A minibinder against an [Fe-S]-binding protein from Verrucomicrobiota

The surface covered by the binder centred on a short, largely hydrophobic helix of the target, bordered by a strand and by loops bearing several lysines. All the structures and binding effects described here were computed, and none was observed experimentally.

Target sequence: MTTPTTHSGSTGPKVGSEKLVKLSEAAASHLMGLLQKKEYPMGALKVSVVGGGCSGLQYQMELVPGAGPKDIVVESRGVRISVDPKSAVFISGSEVDFSTDLLKGGFRVTNPNARATCSCGDSFST

Starting binder, 65 residues: PEEFEEEFVAEVAETLEQVPVEIVRRFFRAFLEPDPEALERVKRKSPKLREKYPEVLAEVEARAG

Modelled complex:
């Protein structure tokens, strides 16, 4: 341990703030239920930006049992969000929401960095 | 751990060079402003970012106080 005393439990992923990414009340409530169902007590929502989709970029979201060691972790409304470094650049300032709309239900991302939103990859994967 | 941090900084710096400056500004404010160690690493390991975005980095440094 090369930094033995200055960080209380700081081994592992970097910690970000809600300025980077946050959850709406609806999204946080839904994720708490899903994490509980998956039995992931240290679980997080992994959010990634990958190439593809209508606007050239697409969001991927997945429940993971714990945040990745290289990821940035943000806790919002009691739920952890895990984001890889490259994706964090693209999603900075974003909010993840959840909709029960019959035609467009599921998780939605409102991203101030996006010029056009045509997101086909906002669904969970299991 | 030094390879992990070096890889992290390199990936972020490379991505920042590929996006519009407004995205760079938003990311710097969200991630670097609350973390002075990360800010120093970007400045040390990414001289091109320091030369390309001196005004954005100066804004973040002023607000990090």

The binder laid its first two helices across target Pro85, Val89 and Phe90, reaching Lys70 and Ile72 on one side and Lys19, Leu20 and Asn113 elsewhere around the patch. Each variant was built on the working design, the best so far, and compared with it.

The first variant combined F8M and V19T. Binder Phe8 had rested against target Lys14, Ile72 and Pro85, and binder Val19 against target Phe90. Predicted binding was much weaker, and the starting design was kept. No reliable bound arrangement emerged. Trading a flat ring for a flexible chain, or a methyl for a hydroxyl, could each have loosened the hydrophobic packing.

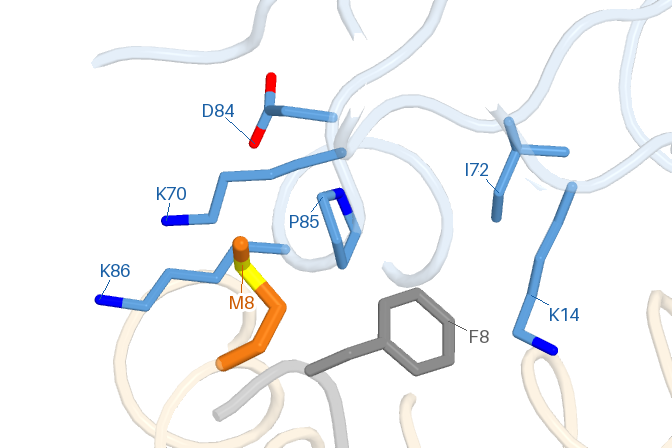
F8M overlaid on the earlier pose near target Lys14, Ile72 and Pro85, with the old side chain gray, the new one orange and target residues blue. Dashes in these pictures mark polar contacts in a single prediction; only those that persist from model to model count as bonds in the text.

P34D and D35N changed a binder loop in which Pro34 had no lasting target contact and Asp35 only grazed target Lys14. Predicted binding was stronger, and this became the working design. Asp34 formed a salt bridge with target Lys19, while Asn35 stayed clear of the target. The binder's Arg29 backbone also hydrogen-bonded to Lys19, and its Phe31 exchanged target Lys14 for Gly16. Engaging Lys19 was the likeliest benefit, though neither substitution was tested alone.

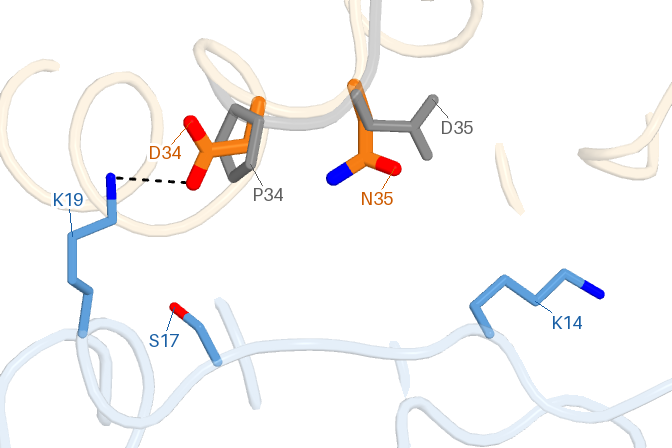
P34D and D35N beside target Lys14, Ser17 and Lys19.

I23R was paired with F31N. Binder Ile23 had touched target Val89, Asn113 and Thr126, and binder Phe31 had covered target Gly16 and Ile72. The pair weakened predicted binding and was dropped. The binder shifted, with Arg23 lying against target Phe90 and hydrogen-bonding to its backbone, and Asn31 touching target Leu20 and hydrogen-bonding to Ser92. The new polar bonds apparently did not repay the loss of hydrophobic cover on Val89 and Ile72.

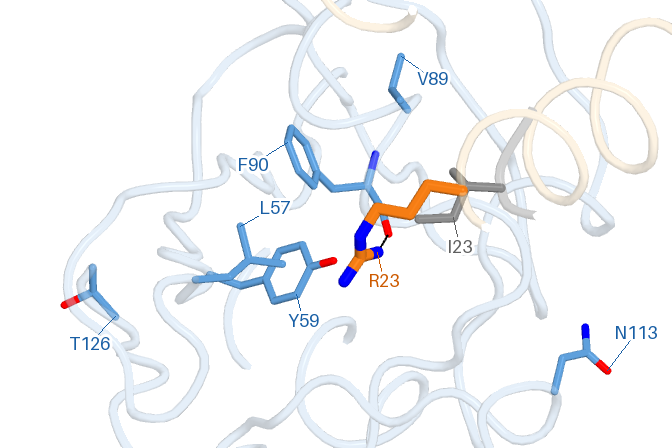
I23R among target Val89, Phe90, Asn113 and Thr126.

I23T changed only the isoleucine that met target Val89, Asn113 and Thr126. Predicted binding was essentially unchanged, so Ile23 stayed. Threonine gave up Thr126 but kept the other two contacts and added a hydrogen bond to Asn113. Branched like isoleucine, it seemed to suit a spot where hydrophobic and polar surfaces meet.

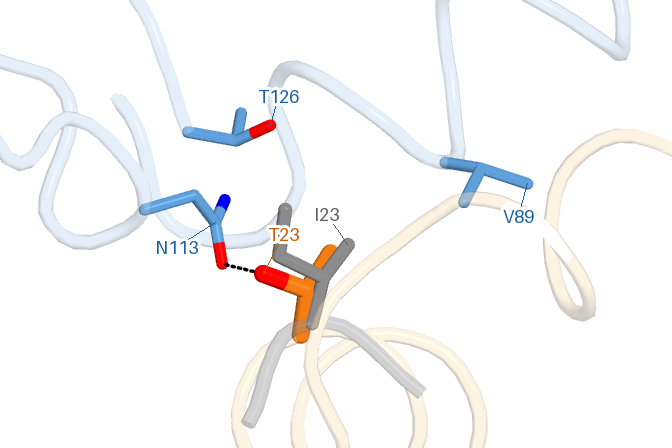
I23T with target Val89, Asn113 and Thr126.

F27V and D34Q replaced the binder ring that spanned target Leu20, Ala88, Val89 and Ser92, and the aspartate paired with target Lys19. The variant was discarded, its predicted binding far weaker. The binder took up a different position, where Val27 met target Val89 and Phe90 and Gln34 found no stable partner. Valine was probably too short to fill the ring's place, and neutral glutamine could not form a salt bridge.

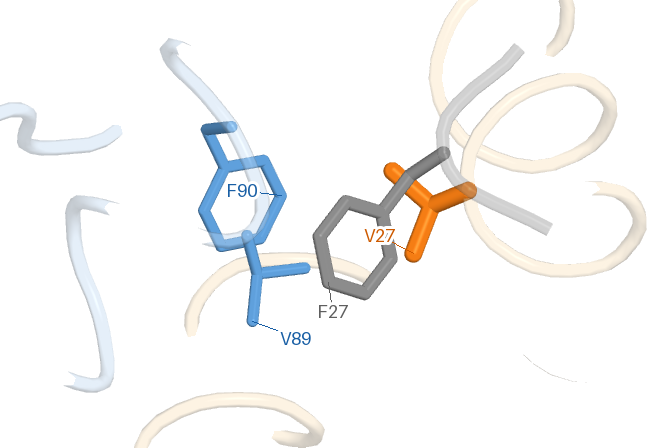
F27V near target Val89 and Phe90, with the earlier binder superposed on the variant.

P20A altered a proline just ahead of the binder's second helix that only brushed target Thr126. Predicted binding became much weaker, and the proline was retained. The model could not place this variant with confidence. So marginal a contact hardly explained the loss, but proline restricts the backbone and may have held the turn that positioned the two helices.

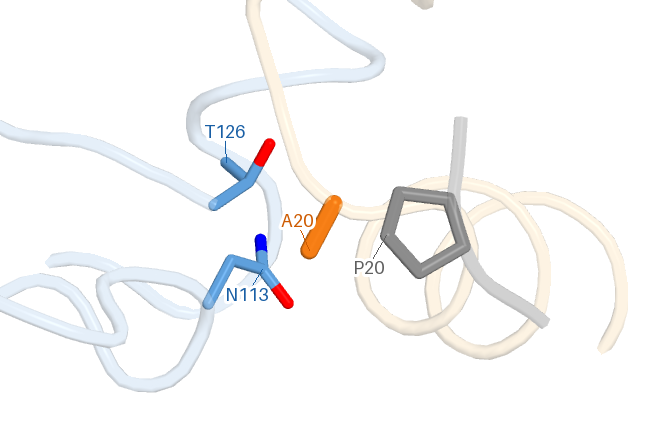
P20A overlaid on the earlier pose beside target Asn113 and Thr126.

P1S changed the binder's first residue, which had made glancing contact with target Ser10. Stronger predicted binding made this the new working design. Ser1 had no persistent contact with the target, so the contacts did not explain the gain.

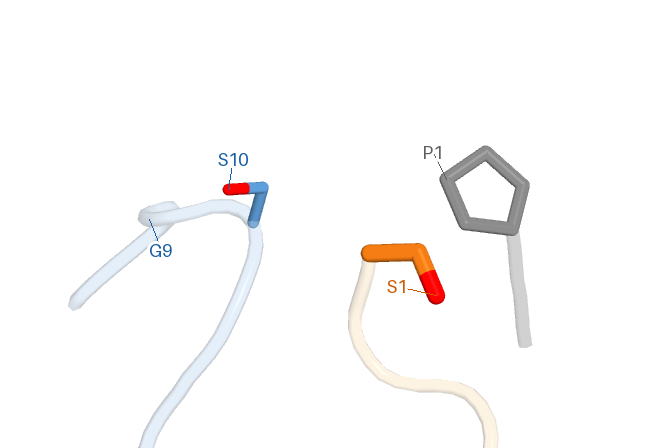
P1S near target Gly9 and Ser10, with the earlier binder superposed on the variant.

R26Y replaced the binder arginine that lay along target Ser92 and Pro112 and hydrogen-bonded to Asn113. Predicted binding was far weaker, and Arg26 remained. No dependable complex was obtained. A rigid aromatic ring probably could not reproduce arginine's combination of a long, flexible stem and a tip rich in hydrogen-bond donors.

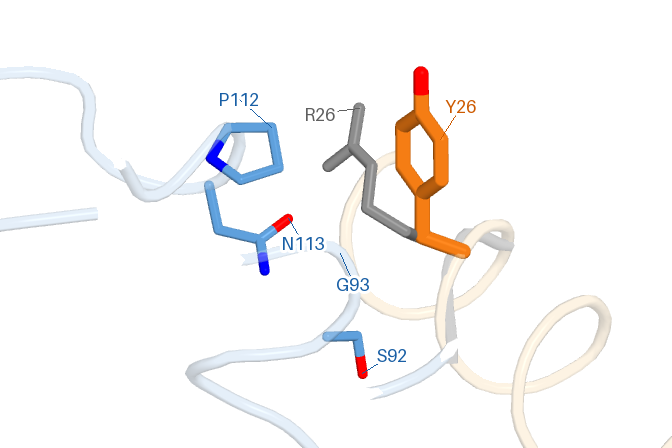
R26Y overlaid on the earlier pose by target Ser92, Gly93, Pro112 and Asn113.

F8G and E11L both fell in the binder's first helix, where Phe8 contacted target Lys14, Ile72 and Pro85, and Glu11 skimmed Pro85 and Lys86. With weaker predicted binding, the pair was set aside. Gly8 scarcely reached Pro85, while Leu11 leaned on Lys86. Binder Phe4 picked up Ile72 and Pro85, perhaps partly filling the gap. Losing the ring was a plausible cost, as was glycine's tendency to destabilize a helix.

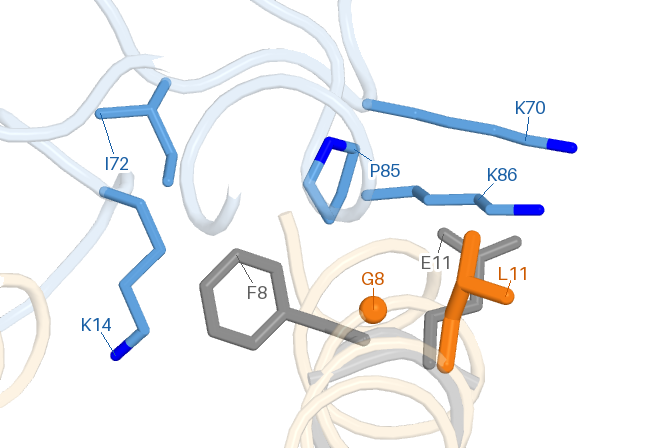
F8G and E11L facing target Lys14, Ile72, Pro85 and Lys86.

S1K and D34N changed the binder's free terminal serine and the aspartate that formed a salt bridge with target Lys19. Predicted binding was weaker, and neither was kept. Lys1 made no regular contact, Asn34 barely reached Lys19, and the backbone hydrogen bond from binder Arg29 disappeared. Since asparagine is nearly the same shape as aspartate, the result pointed to the charge, although a cost from Lys1 could not be excluded.

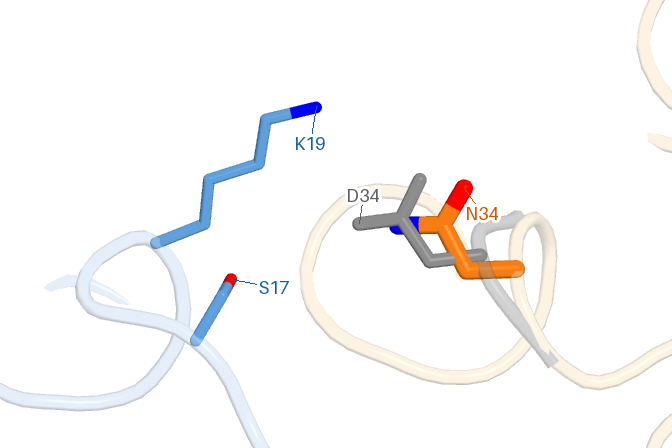
D34N beside target Ser17 and Lys19.

P20Y came with F27L. Binder Pro20 had lightly touched target Thr126, and binder Phe27 had sat against target Leu20, Ala88, Val89 and Ser92. Together they made predicted binding much weaker and were rejected. The binder had no convincing placement. Because losing Pro20 had been enough to do this before, the variant said little about leucine at position 27.

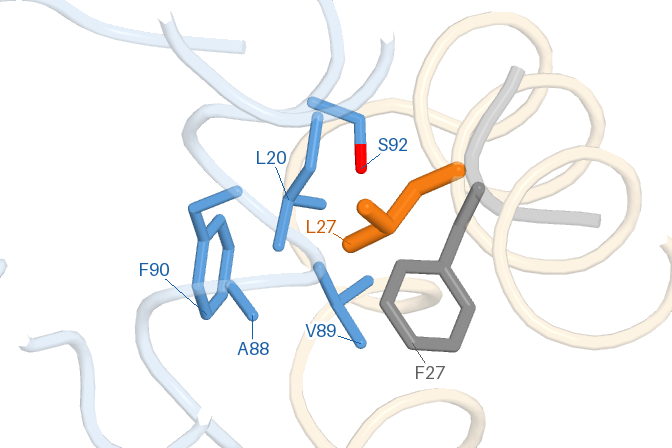
F27L overlaid on the earlier pose among target Leu20, Ala88, Val89, Phe90 and Ser92.

E7A and L16Y changed binder Glu7, which lay against target Lys70 in a salt bridge, and binder Leu16, which touched target Val89. The working design stayed in place, as predicted binding was weaker. Ala7 lost hold of Lys70, and Tyr16 reached only the same Val89 despite its bulk. The missing salt bridge may have been responsible, or the tyrosine may have fitted poorly between the binder's helices.

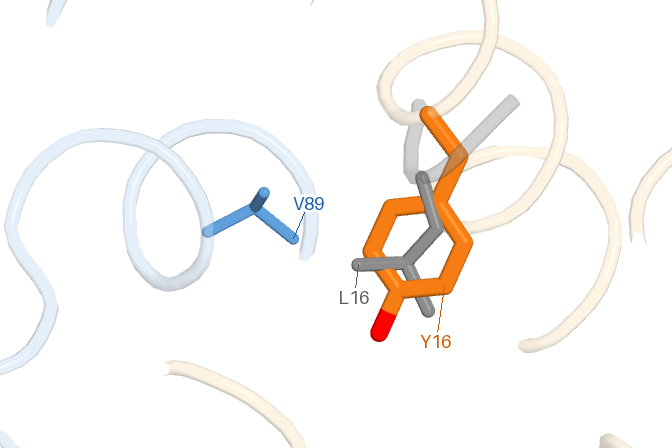
L16Y next to target Val89.

E11T and D34E involved binder Glu11, at the fringe of target Pro85 and Lys86, and binder Asp34, paired with target Lys19. Predicted binding hardly moved, and the variant was not adopted. Thr11 settled against Pro85 and Lys86. Glu34 kept the salt bridge and added a hydrogen bond to target Ser17, though binder Arg29 lost its backbone bond. Unless the two effects cancelled, either acidic side chain could serve at position 34.

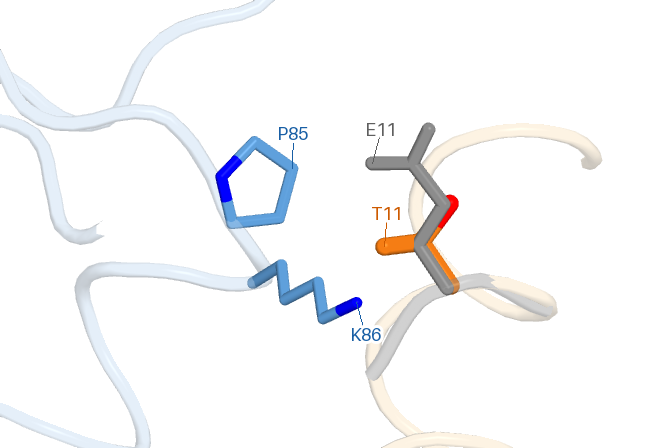
E11T against target Pro85 and Lys86.

E5G removed the binder glutamate paired with target Lys14, while F27W enlarged the ring lying on target Leu20, Ala88, Val89 and Ser92. The result was weaker predicted binding, and both were discarded. Gly5 made no lasting contact, Trp27 retained only Val89, and binder Phe31 left target Gly16. Tryptophan may have been too large to seat in the same place, but the lost salt bridge could also have mattered.

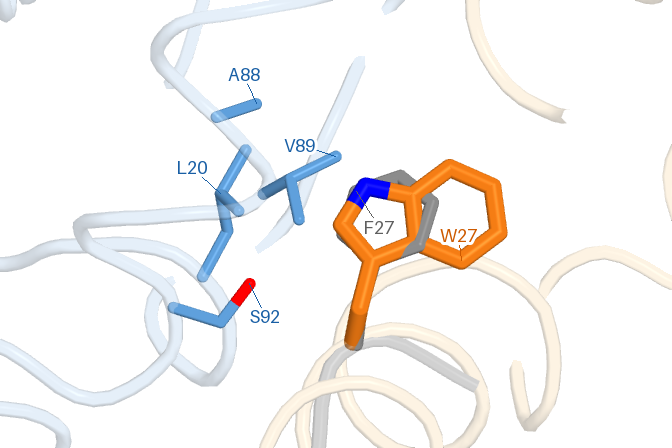
F27W with target Leu20, Ala88, Val89 and Ser92.

F31Y was combined with A38L. Binder Phe31 had contacted target Gly16 and Ile72, whereas Ala38, in the binder's third helix, had no stable target contact. Predicted binding grew stronger, and both entered the working design. Tyr31 kept the old contacts and added target Leu20, and binder Glu33 formed a salt bridge with target Lys19. Tyrosine may have fitted this partly exposed site better, though Leu38, still away from the target, could have helped by stabilizing the binder.

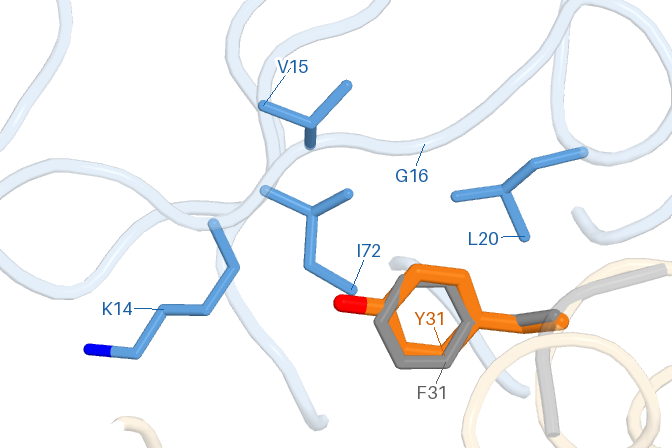
F31Y among target Lys14, Val15, Gly16, Leu20 and Ile72.

A30V enlarged the binder alanine nestled against target Lys19 and Leu20. There was no clear change in predicted binding, and alanine was kept. Val30 additionally reached target Ser92, but binder Phe27 lost Ser92, Tyr31 lost Leu20 and Glu33 lost its salt bridge. The extra bulk seemed simply to gain contact at its neighbours' expense.

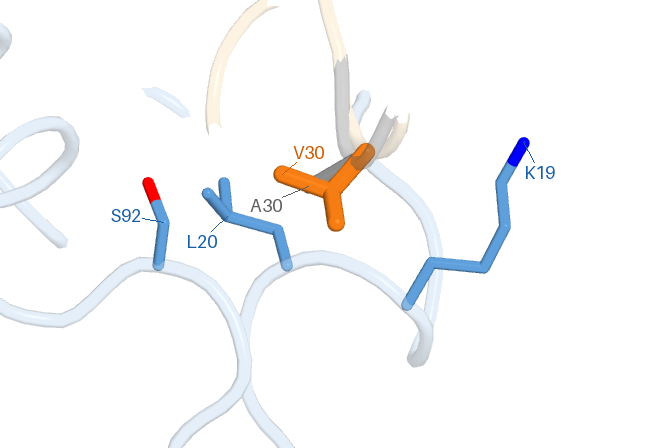
A30V against target Lys19, Leu20 and Ser92.

R26E reversed the charge of the binder arginine that contacted target Ser92, Pro112 and Asn113. Predicted binding was much weaker, so the working design stood. Glu26 held no steady contact, and the binder's Ile23 lost target Asn113 and Thr126 while its Val19 lost target Val89. Like tyrosine, glutamate probably lacked the right reach and hydrogen-bonding geometry to anchor this side of the interface.

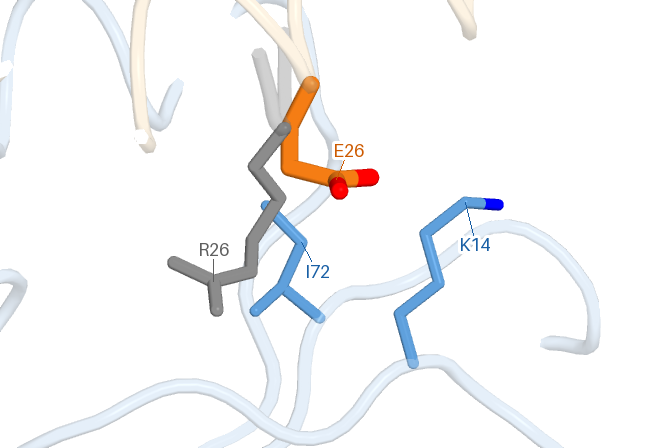
R26E with target Lys14 and Ile72 drawn and the earlier binder superposed on the variant.

The best design carried P1S, F31Y, P34D, D35N and A38L. Its interface was modelled with confidence, and its predicted binding was far stronger than that of the starting design.

Final binder: SEEFEEEFVAEVAETLEQVPVEIVRRFFRAYLEDNPELLERVKRKSPKLREKYPEVLAEVEARAG

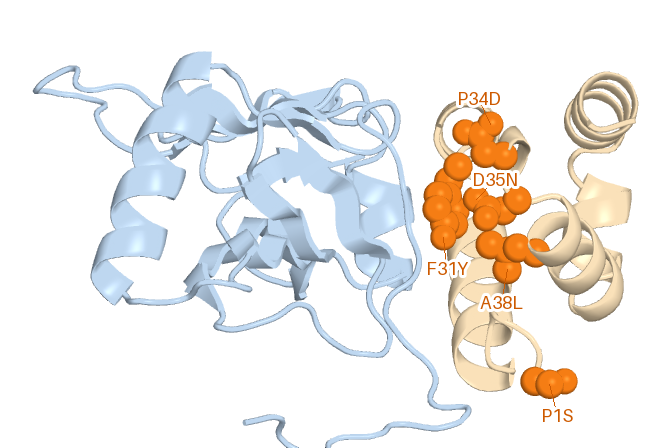
The final complex, with the target pale blue, the binder pale orange and side chains that differ from the start as orange spheres.

For this target, the predictions favored a hydrophobic centre with acidic residues around it. Binder Phe8 covered target Ile72 and Pro85, Phe27 spanned Leu20, Ala88 and Val89, and Thr15, Leu16 and Val19 completed the packing on the target's helix. Position 31 did best with an aromatic ring, tyrosine in the best design. Shrinking the rings at 8, 27 or 31, or enlarging that at 27, went with weaker predicted binding, though always alongside a second substitution.

At the rim, the predictions favored aspartate or glutamate at binder position 34 for target Lys19, and keeping Glu5 and Glu7 opposite target Lys14 and Lys70, again on the evidence of paired substitutions. Binder position 23 accepted isoleucine or threonine, and position 30 alanine or valine. The clearest changes to avoid were replacing binder Arg26, which reached target Asn113, and binder Pro20, which probably shaped the turn, since single substitutions at either made predicted binding much weaker.